The target was the anti-sigma factor antagonist from Pseudonocardiales bacterium.

Target sequence, possibly a single domain: MVAEGAPGLPIHPGSSAEPLNYVDNGLLSVDVHQMAQGVLAIYIAGELDMLTGPPLQDRLEELLATRPGRVIIDLSGVSFMGSTGLSVLICARQNAIATGTTLQLSGTSGRAVTVPLEVTGLNQLFEILPTPPTIGCEHR

Starting nanobody, numbered sequentially along the chain: EVQLQASGGGLVQAGGSLRLSCAASRSIDSIPFRGWYRQAPGKQRELVASIIMDGITIYPDSVKGRFAISRDNAENTVYLQMNSLKPEDTAVYYCNTFDDSGDVFWGQGTQVTVSS

Modelled complex:
């Protein structure tokens, strides 16, 4: 018998074989990984501007609405960040405060991200991790 | 090209107040970020206030509670209200903006000198 039982229990952390969710409008990709219970790593790659920013913001709001304990946004794949991208990060921070979520950034050493964060002072509002979270961690 | 001009600096006694203005040379529609920095002699330029999206503000601890940033989009102007000034606030104050082109625009500075 092929069971049509509900899938639906949370995926155990540490799997990175497939992205959980992504946004793809040709310029930005979003890969979501559950690293542990209540810990999400969100990898952003591509251009973060007025076209890609709004759908990313909506996606981050959806993820934060699940009230995770901790979210890490990795920006190492970001090739361009305009001022709309800064607004997306700030909105994510405000939403994380509202949900009781610890929000952290990683992958901020590339020039496309470093310059906007330093010029605006946003690096002072975020906890920035020195290294990206490890994808494909093999533990329970 | 957008030009920014900071003004309103001057000499003030400790405990006094000043209001700085940063006017843009033309309308900068939809720019969500405006900022104020300062640079004292021999020191690196440091952020003193940012305003993002009409309401989100950033202040370092050294000025929090004393400085307030605000913007008037109809005048293309951002203000920095500086209260309870201290000698260590003495610096050249600069404004900047960052837009969706990825470019940073800096204004010429205005000197603020706080005497004890």
């Amino acid at each position: 018998m092929v069971a049509e039982g509900a899938p639906g229990l949370p995926i155990h952390p540490g799997s990175s074989a497939e992205p959980l969710n992504y946004v793809d409008n040709g310029l930005l990709s979003v890969d979501v990984h559950q690293m542990a219970q209540g810990v999400l790593a969100i990898y952003i790659a591509g251009e973060l501007d007025m076209l890609t920013g709004p759908p990313l913001q909506d996606r981050l709001e959806e993820l934060l609405a699940t009230r995770p304990g901790r979210v890490i946004i990795d920006l190492s794949g970001v090739s361009f960040m305009g001022s709309t991208g800064l607004s997306v990060l700030i909105c994510a921070r405000q939403n994380a405060i509202a949900t009781g979520t610890t929000l952290q950034l990683s992958g901020t050493s590339g020039r496309a991200v470093t310059v906007p964060l330093e010029v605006t002072g946003l690096n002072q509002l975020f906890e920035i991790l020195p290294t990206p979270p490890t994808i494909g961690c093999e533990h329970r | 090209e957008v030009q920014l001009q900071a003004s309103g600096g001057g000499l003030v006694q400790a405990g006094g107040s000043l209001r700085l203005s940063c006017a843009a040379s033309r309308s900068i529609d939809s720019i969500p970020f405006r900022g104020w920095y300062r640079q004292a002699p021999g020191k690196q330029r440091e952020l003193v206030a940012s305003i993002i999206m009409d309401g989100i503000t950033i202040y370092p601890d050294s000025v929090k509670g004393r400085f307030a940033i605000s913007r008037d989009n109809a005048e293309n102007t951002v203000y920095l209200q500086m209260n309870s000034l201290k000698p260590e606030d003495t610096a050249v104050y600069y404004c900047n903006t960052f837009d969706d082109s990825g470019d940073v625009f800096w204004g010429q500075g205005t000197q603020v000198t706080v005497s004890s």

All structures and binding outcomes here are computed predictions, with no experimental measurements behind them.

## Candidate 1: F98Q

With F98Q, the binder was predicted to bind the target less readily than the starting design did. Its Phe98, in CDR3, had rested against target Gly82, Ser83, Leu86 and Pro116. Glutamine yielded no reliable binding pose, suggesting that a flexible, polar side chain was a poor substitute on this largely nonpolar patch.

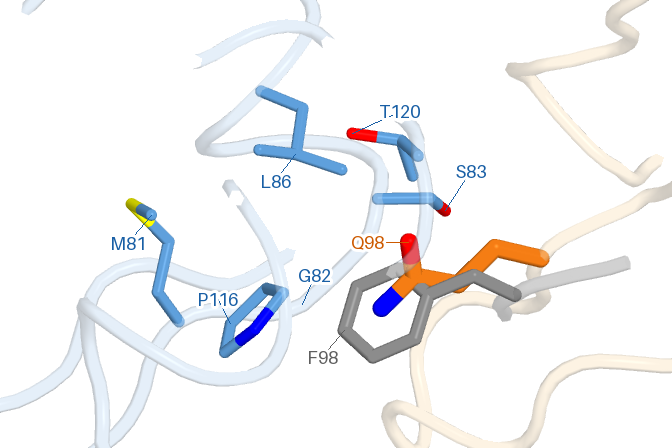
F98Q near target Gly82, Ser83, Leu86 and Pro116, with the old side chain in gray, the new one in orange and target residues in blue. Only one of the repeated predictions is pictured each time, with dashes for its possible hydrogen bonds; some don't hold up in repeat predictions, and the text doesn't count them.

## Candidate 2: F33L

F33L made the binder bind better in the prediction. In CDR1, Phe33 had packed against target Thr120, whereas leucine reached both Thr120 and Leu86. The binder's Tyr37 gained packing and a backbone hydrogen bond at target Thr120, and its Ile58 met target Ile90, although some other contacts lapsed. The smaller, branched side chain probably fitted more comfortably between the target's helices. This candidate became the running best.

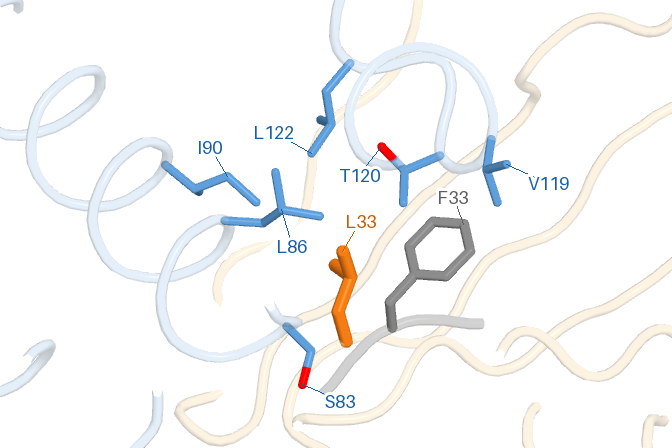
F33L with target Leu86, Ile90, Thr120 and Leu122.

## Candidate 3: S50D, D100T and S101L

In the S50D, D100T and S101L variant, the modelled interaction was greatly weakened relative to the running best. The binder's Ser50 and Ser101 had only grazed target Thr120 and Phe80, respectively, while its Asp100 had hydrogen-bonded to target Ser83 and Thr84. No dependable pose emerged. Burying a charge at position 50 could have been costly, but the mutations' effects could not be separated.

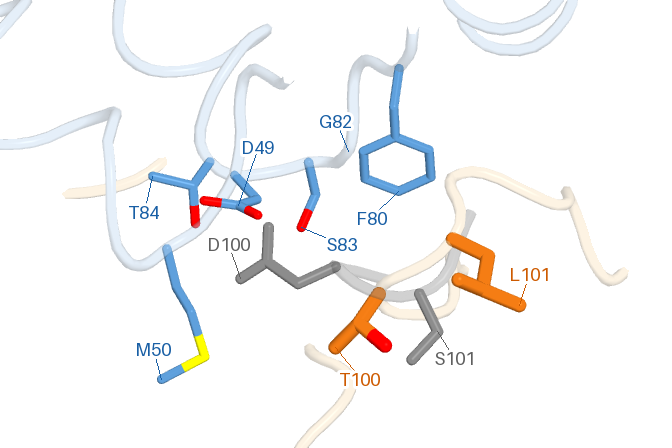
D100T and S101L, overlaid on the earlier design's pose, near target Phe80, Ser83 and Thr84.

## Candidate 4: D100Y

After D100Y, predicted affinity held about level. Tyrosine gave up the aspartate's side-chain hydrogen bonds to target Ser83 and Thr84. Instead, it lay against target Met50 and bonded to Ser83 through its own backbone. The new packing may have offset the lost polar contacts. The running best was unchanged.

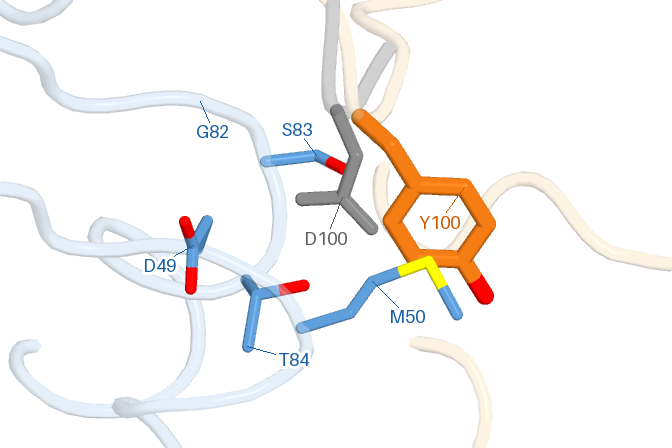
D100Y with target Met50, Ser83 and Thr84.

## Candidate 5: D99T

Within the binder's CDR3, D99T increased predicted affinity. Both side chains allowed the same backbone-to-backbone hydrogen bond with target Ser83, so the direct contact did not explain the gain. Nearby, the backbone of binder Ile31 picked up a bond to Ser83 and binder Asp100 reached target Asp49 and Met50, while some other Ser83 contacts were lost. Neutral, β-branched threonine may have settled the loop into a more favorable shape. It joined Leu33 in the running best.

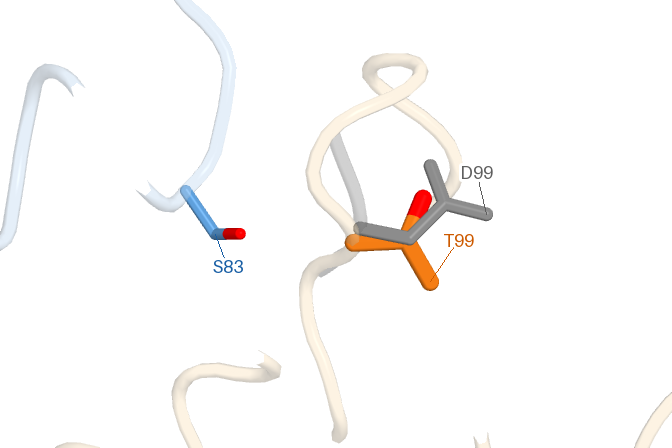
D99T beside target Ser83.

## Candidate 6: S101D

Carrying S101D, the binder was expected to bind much as before. Serine and aspartate alike only brushed target Phe80, so this CDR3 position probably lay too far toward the edge for the added charge to matter. Ser101 was retained.

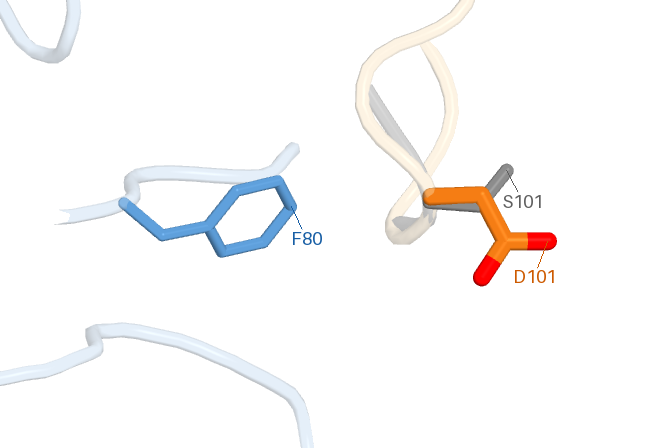
S101D beside target Phe80.

## Candidate 7: N96T

N96T made the binder bind far worse in the prediction. Asn96, at the base of CDR3, had hydrogen-bonded to the backbone of target Val119, whereas threonine made no lasting target contact. The shorter side chain probably could not span the gap. The binder's Tyr37 gained a bond to that backbone, evidently without making up the loss, and its Leu47 parted from target Leu125.

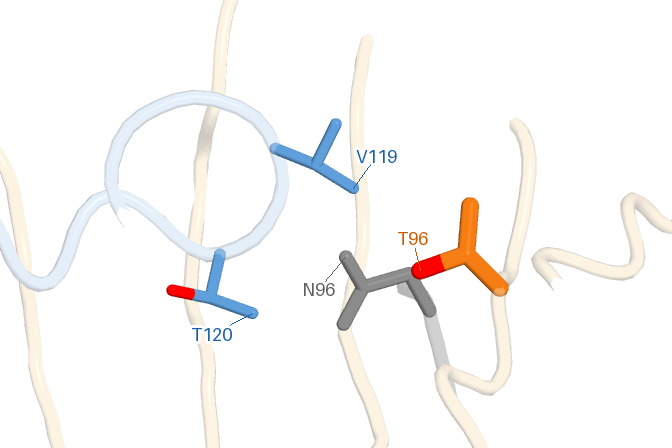
N96T with target Val119 and Thr120.

## Candidate 8: I31D, I56L and D100N

In the I31D, I56L and D100N variant, the predicted interaction was strengthened. In CDR1, Asp31 gave up isoleucine's packing against target Met50, kept the backbone bond to Ser83 and added a hydrogen bond to Thr84. In CDR2, Leu56 settled against target Ile90, Cys91 and Gln94, which isoleucine had only skimmed.

Asn100 still touched target Met50 and bonded to Ser83 and Thr84, but no longer pressed against target Asp49, possibly relieving repulsion between like charges. The binder's Leu33 also gained packing against target Ile90 and Thr120. No mutation could be credited individually, and all three entered the running best.

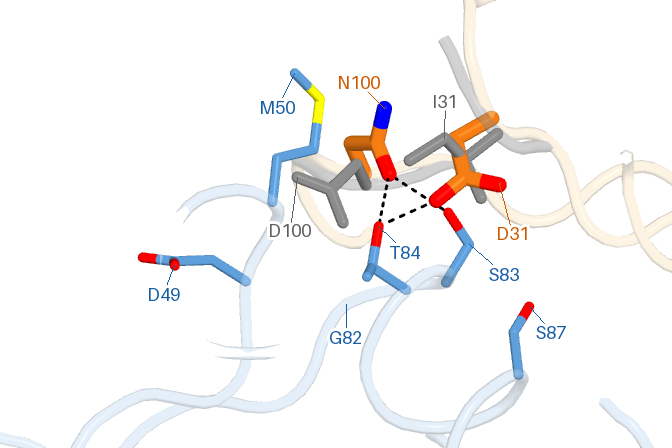
D100N and I31D with target Asp49, Met50, Ser83 and Thr84.

## Candidate 9: G102Y

As a result of G102Y, predicted affinity fell sharply. The CDR3 glycine had scarcely met target Phe80. Tyrosine hydrogen-bonded to target Met81 and Arg111 and packed against Arg111, Ala112, Val115 and Pro116, while binder Asp31 lost its bond to target Thr84. The extra contacts did not account for the decline. The loop may have needed glycine's flexibility, or the ring may have pushed the binder out of its favored position.

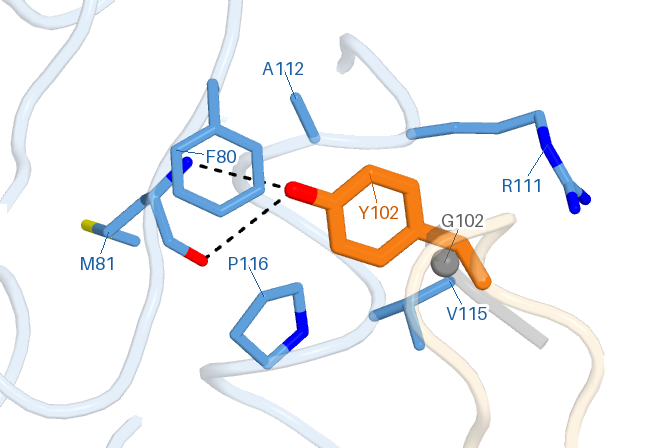
G102Y, with the old binder overlaid on the new pose, near target Met81, Arg111, Ala112, Val115 and Pro116.

## Candidate 10: I52L, F98V and V104L

Together, I52L, F98V and V104L greatly decreased the binder's predicted affinity. The pose changed, and binder position 52 moved from target Ser87 to Ile90 and Leu125. Val98 touched only target Ser83, where phenylalanine had also covered Gly82, Leu86, Pro116 and Thr120. Leu104 lost the valine's packing against target Val119. All three mutations were hydrophobic, which suggested that shape mattered too, though none was isolated as the cause.

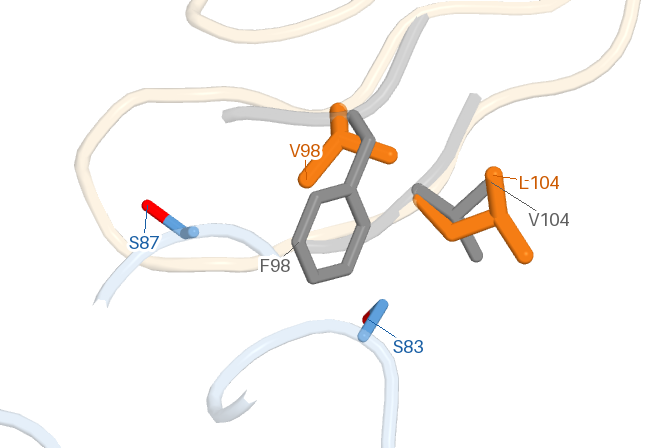
F98V and V104L, with the old binder overlaid on the new pose, near target Ser83 and Ser87.

## Candidate 11: N100G

With N100G, the binder was predicted to bind about as readily as the running best. Glycine kept the backbone hydrogen bond to target Ser83 but lost the side-chain contacts with Met50, Ser83 and Thr84. Binder Leu33 also slipped off target Ile90. Taken with the tyrosine result, this suggested that no particular side chain was required at position 100. Asn100 stayed.

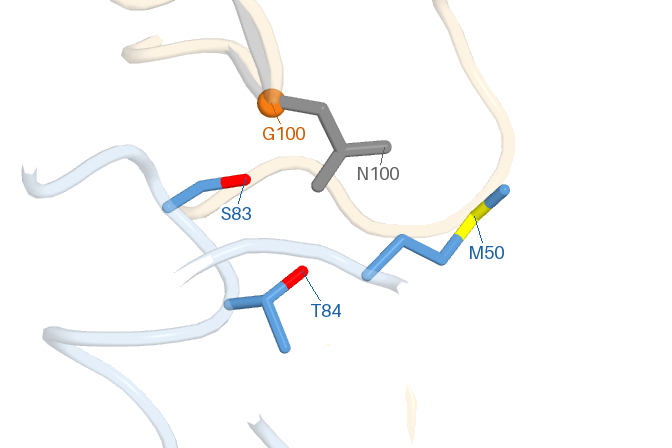
N100G with target Met50, Ser83 and Thr84.

## Candidate 12: S101D

S101D, now on a background containing Asp31, Leu56 and Asn100, made no appreciable difference to predicted binding. Either side chain again made only glancing contact with target Phe80, consistent with a peripheral position. The running best kept its serine.

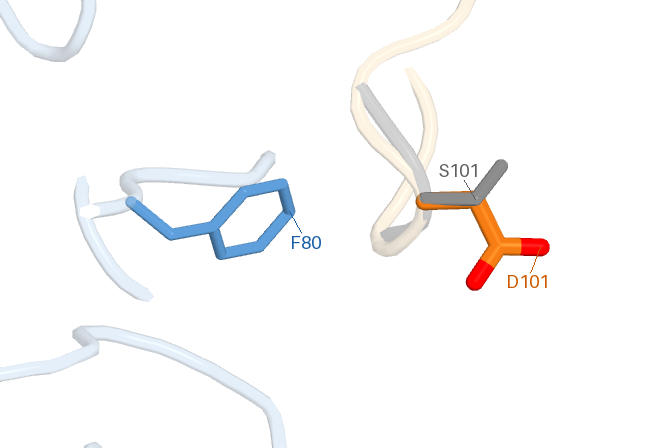
S101D next to target Phe80.

## Candidate 13: L33F

In the L33F variant, which restored the starting residue, the modelled interaction was weakened. Leucine had bridged target Leu86, Ile90 and Thr120, while phenylalanine kept only Thr120 and turned to Leu122. Despite some gains elsewhere, binder Leu47 lost contact with target Leu125, as did binder Leu56 with target Gln94. Leucine had now been preferred in both directions, probably because it fitted this recess better than a rigid ring.

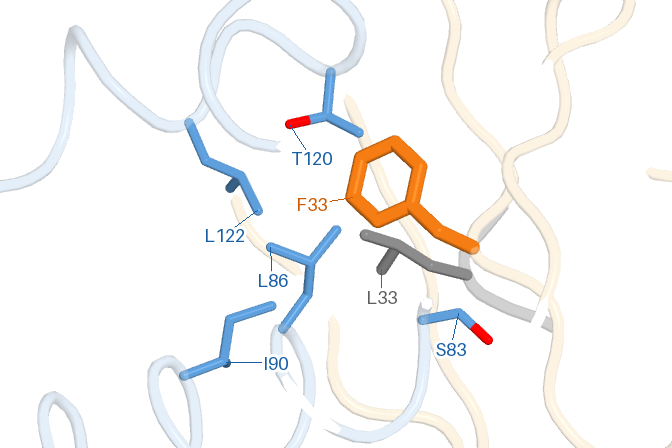
L33F with target Leu86, Ile90, Thr120 and Leu122.

## Candidate 14: L33S, F98Q and G102S

Following L33S, F98Q and G102S, predicted affinity dropped steeply. No trustworthy pose was found. The binder's Leu33 and Phe98 had both packed against target Leu86 and Thr120, so making them polar probably dismantled the hydrophobic center of the interface. F98Q had already been unfavorable alone, while the share due to either serine remained unknown.

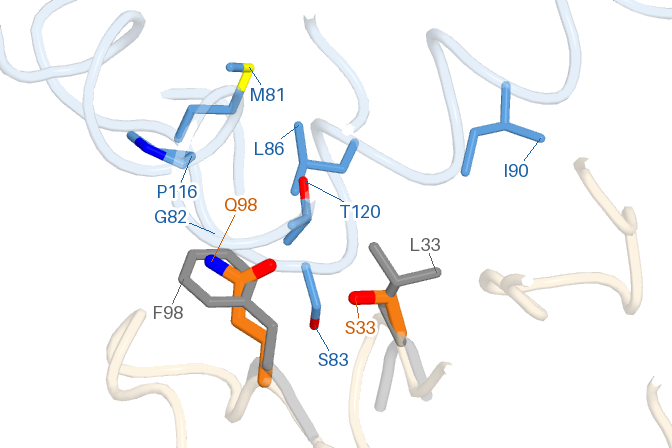
F98Q and L33S, overlaid on the earlier design's pose, near target Leu86, Ile90, Pro116 and Thr120.

## Candidate 15: F98S

Within the binder, F98S markedly decreased predicted affinity. Serine made a backbone hydrogen bond to target Ser83 but replaced none of the ring's packing from Gly82 and Leu86 across to Pro116 and Thr120. Binder Asp31 also lost its bonds to target Ser83 and Thr84, and binder Leu33 left target Ile90. The ring thus appeared to help hold CDR1 in place as well.

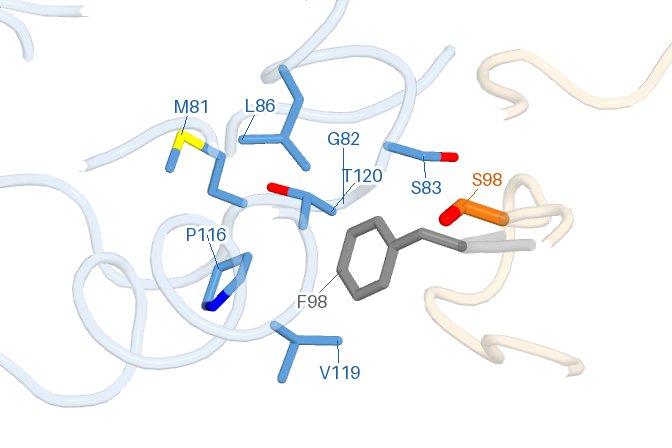
F98S with target Gly82, Ser83, Leu86, Pro116 and Thr120.

## Candidate 16: F98E

Bearing F98E, the binder was expected to bind far less readily. No credible pose remained. The patch that Phe98 had covered, around target Leu86 and Pro116, offered no positive charge to pair with glutamate, so burying it there would probably have been costly. As with the other replacements at this position, the aromatic packing surface was also gone.

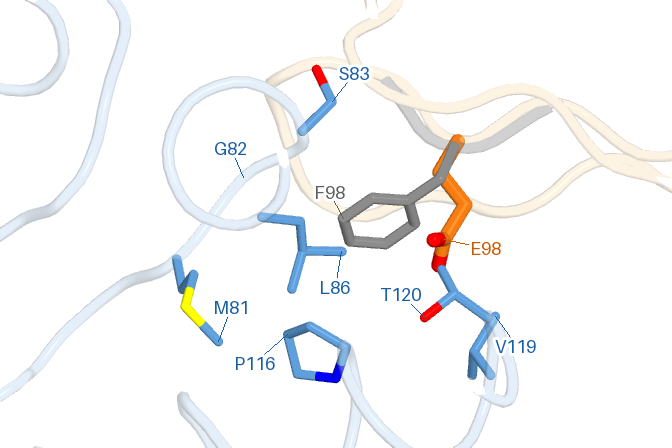
F98E, overlaid on the earlier design's pose, near target Gly82, Ser83, Leu86, Pro116 and Thr120.

## Candidate 17: T99D

T99D, a return to the starting residue, made the binder bind much worse in the prediction. Aspartate preserved the backbone-to-backbone bond with target Ser83 but lost a further bond from the binder backbone to that residue. Binder Leu33 came away from target Ile90, while binder Leu47 and Pro60 gained contacts with target Gln124 and Leu125, respectively. These shifts did not fully explain the large decline, though they fitted the idea that threonine helped position the loop.

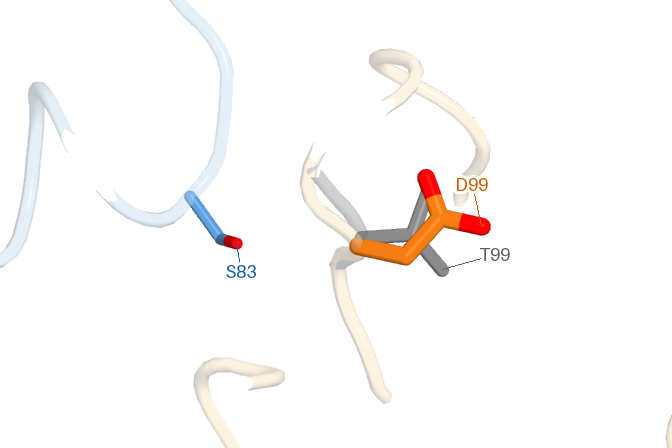
T99D beside target Ser83.

## What the target wants from a binder

Candidate 8 was the best design overall, combining I31D, F33L, I56L, D99T and D100N. It had a confidently modelled interface and was predicted to bind far better than the starting nanobody.

Final sequence: EVQLQASGGGLVQAGGSLRLSCAASRSIDSDPLRGWYRQAPGKQRELVASIIMDGLTIYPDSVKGRFAISRDNAENTVYLQMNSLKPEDTAVYYCNTFTNSGDVFWGQGTQVTVSS

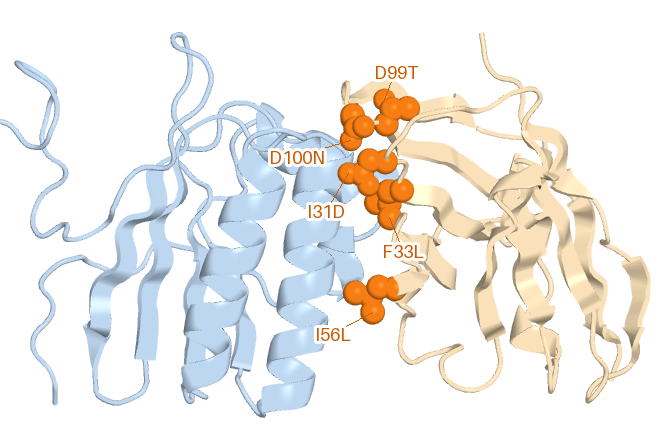
The whole final complex, with the target in pale blue, the binder in pale orange and the side chains that differ from the start as orange spheres.

The predictions favored a well-fitted hydrophobic center over target Leu86, Ile90, Pro116 and Thr120. That meant the aromatic ring of binder Phe98 beside the smaller, branched Leu33. Around them, binder Tyr37 met target Thr120, Val104 covered target Val119, and the aliphatic Leu47, Leu56 and Ile58 extended the packing toward target Cys91, Gln94 and Leu125.

At the polar edge, the predictions favored hydrogen bonds to target Ser83 and Thr84, supplied by binder Asp31, Thr99 and Asn100, often through their backbones. Threonine was preferred at binder position 99, whereas the support for Asp31, Leu56 and Asn100 applied only to the group. Positions 100 and 101 tolerated the single mutations tried.

The predictions argued against small, polar or charged replacements for binder Phe98, and against phenylalanine at 33, aspartate at 99, shortening Asn96 to threonine, or replacing Gly102 with a bulky tyrosine. Added contacts were no guarantee of better predicted binding, which seemed to depend more on keeping the hydrophobic center and the polar edge seated together.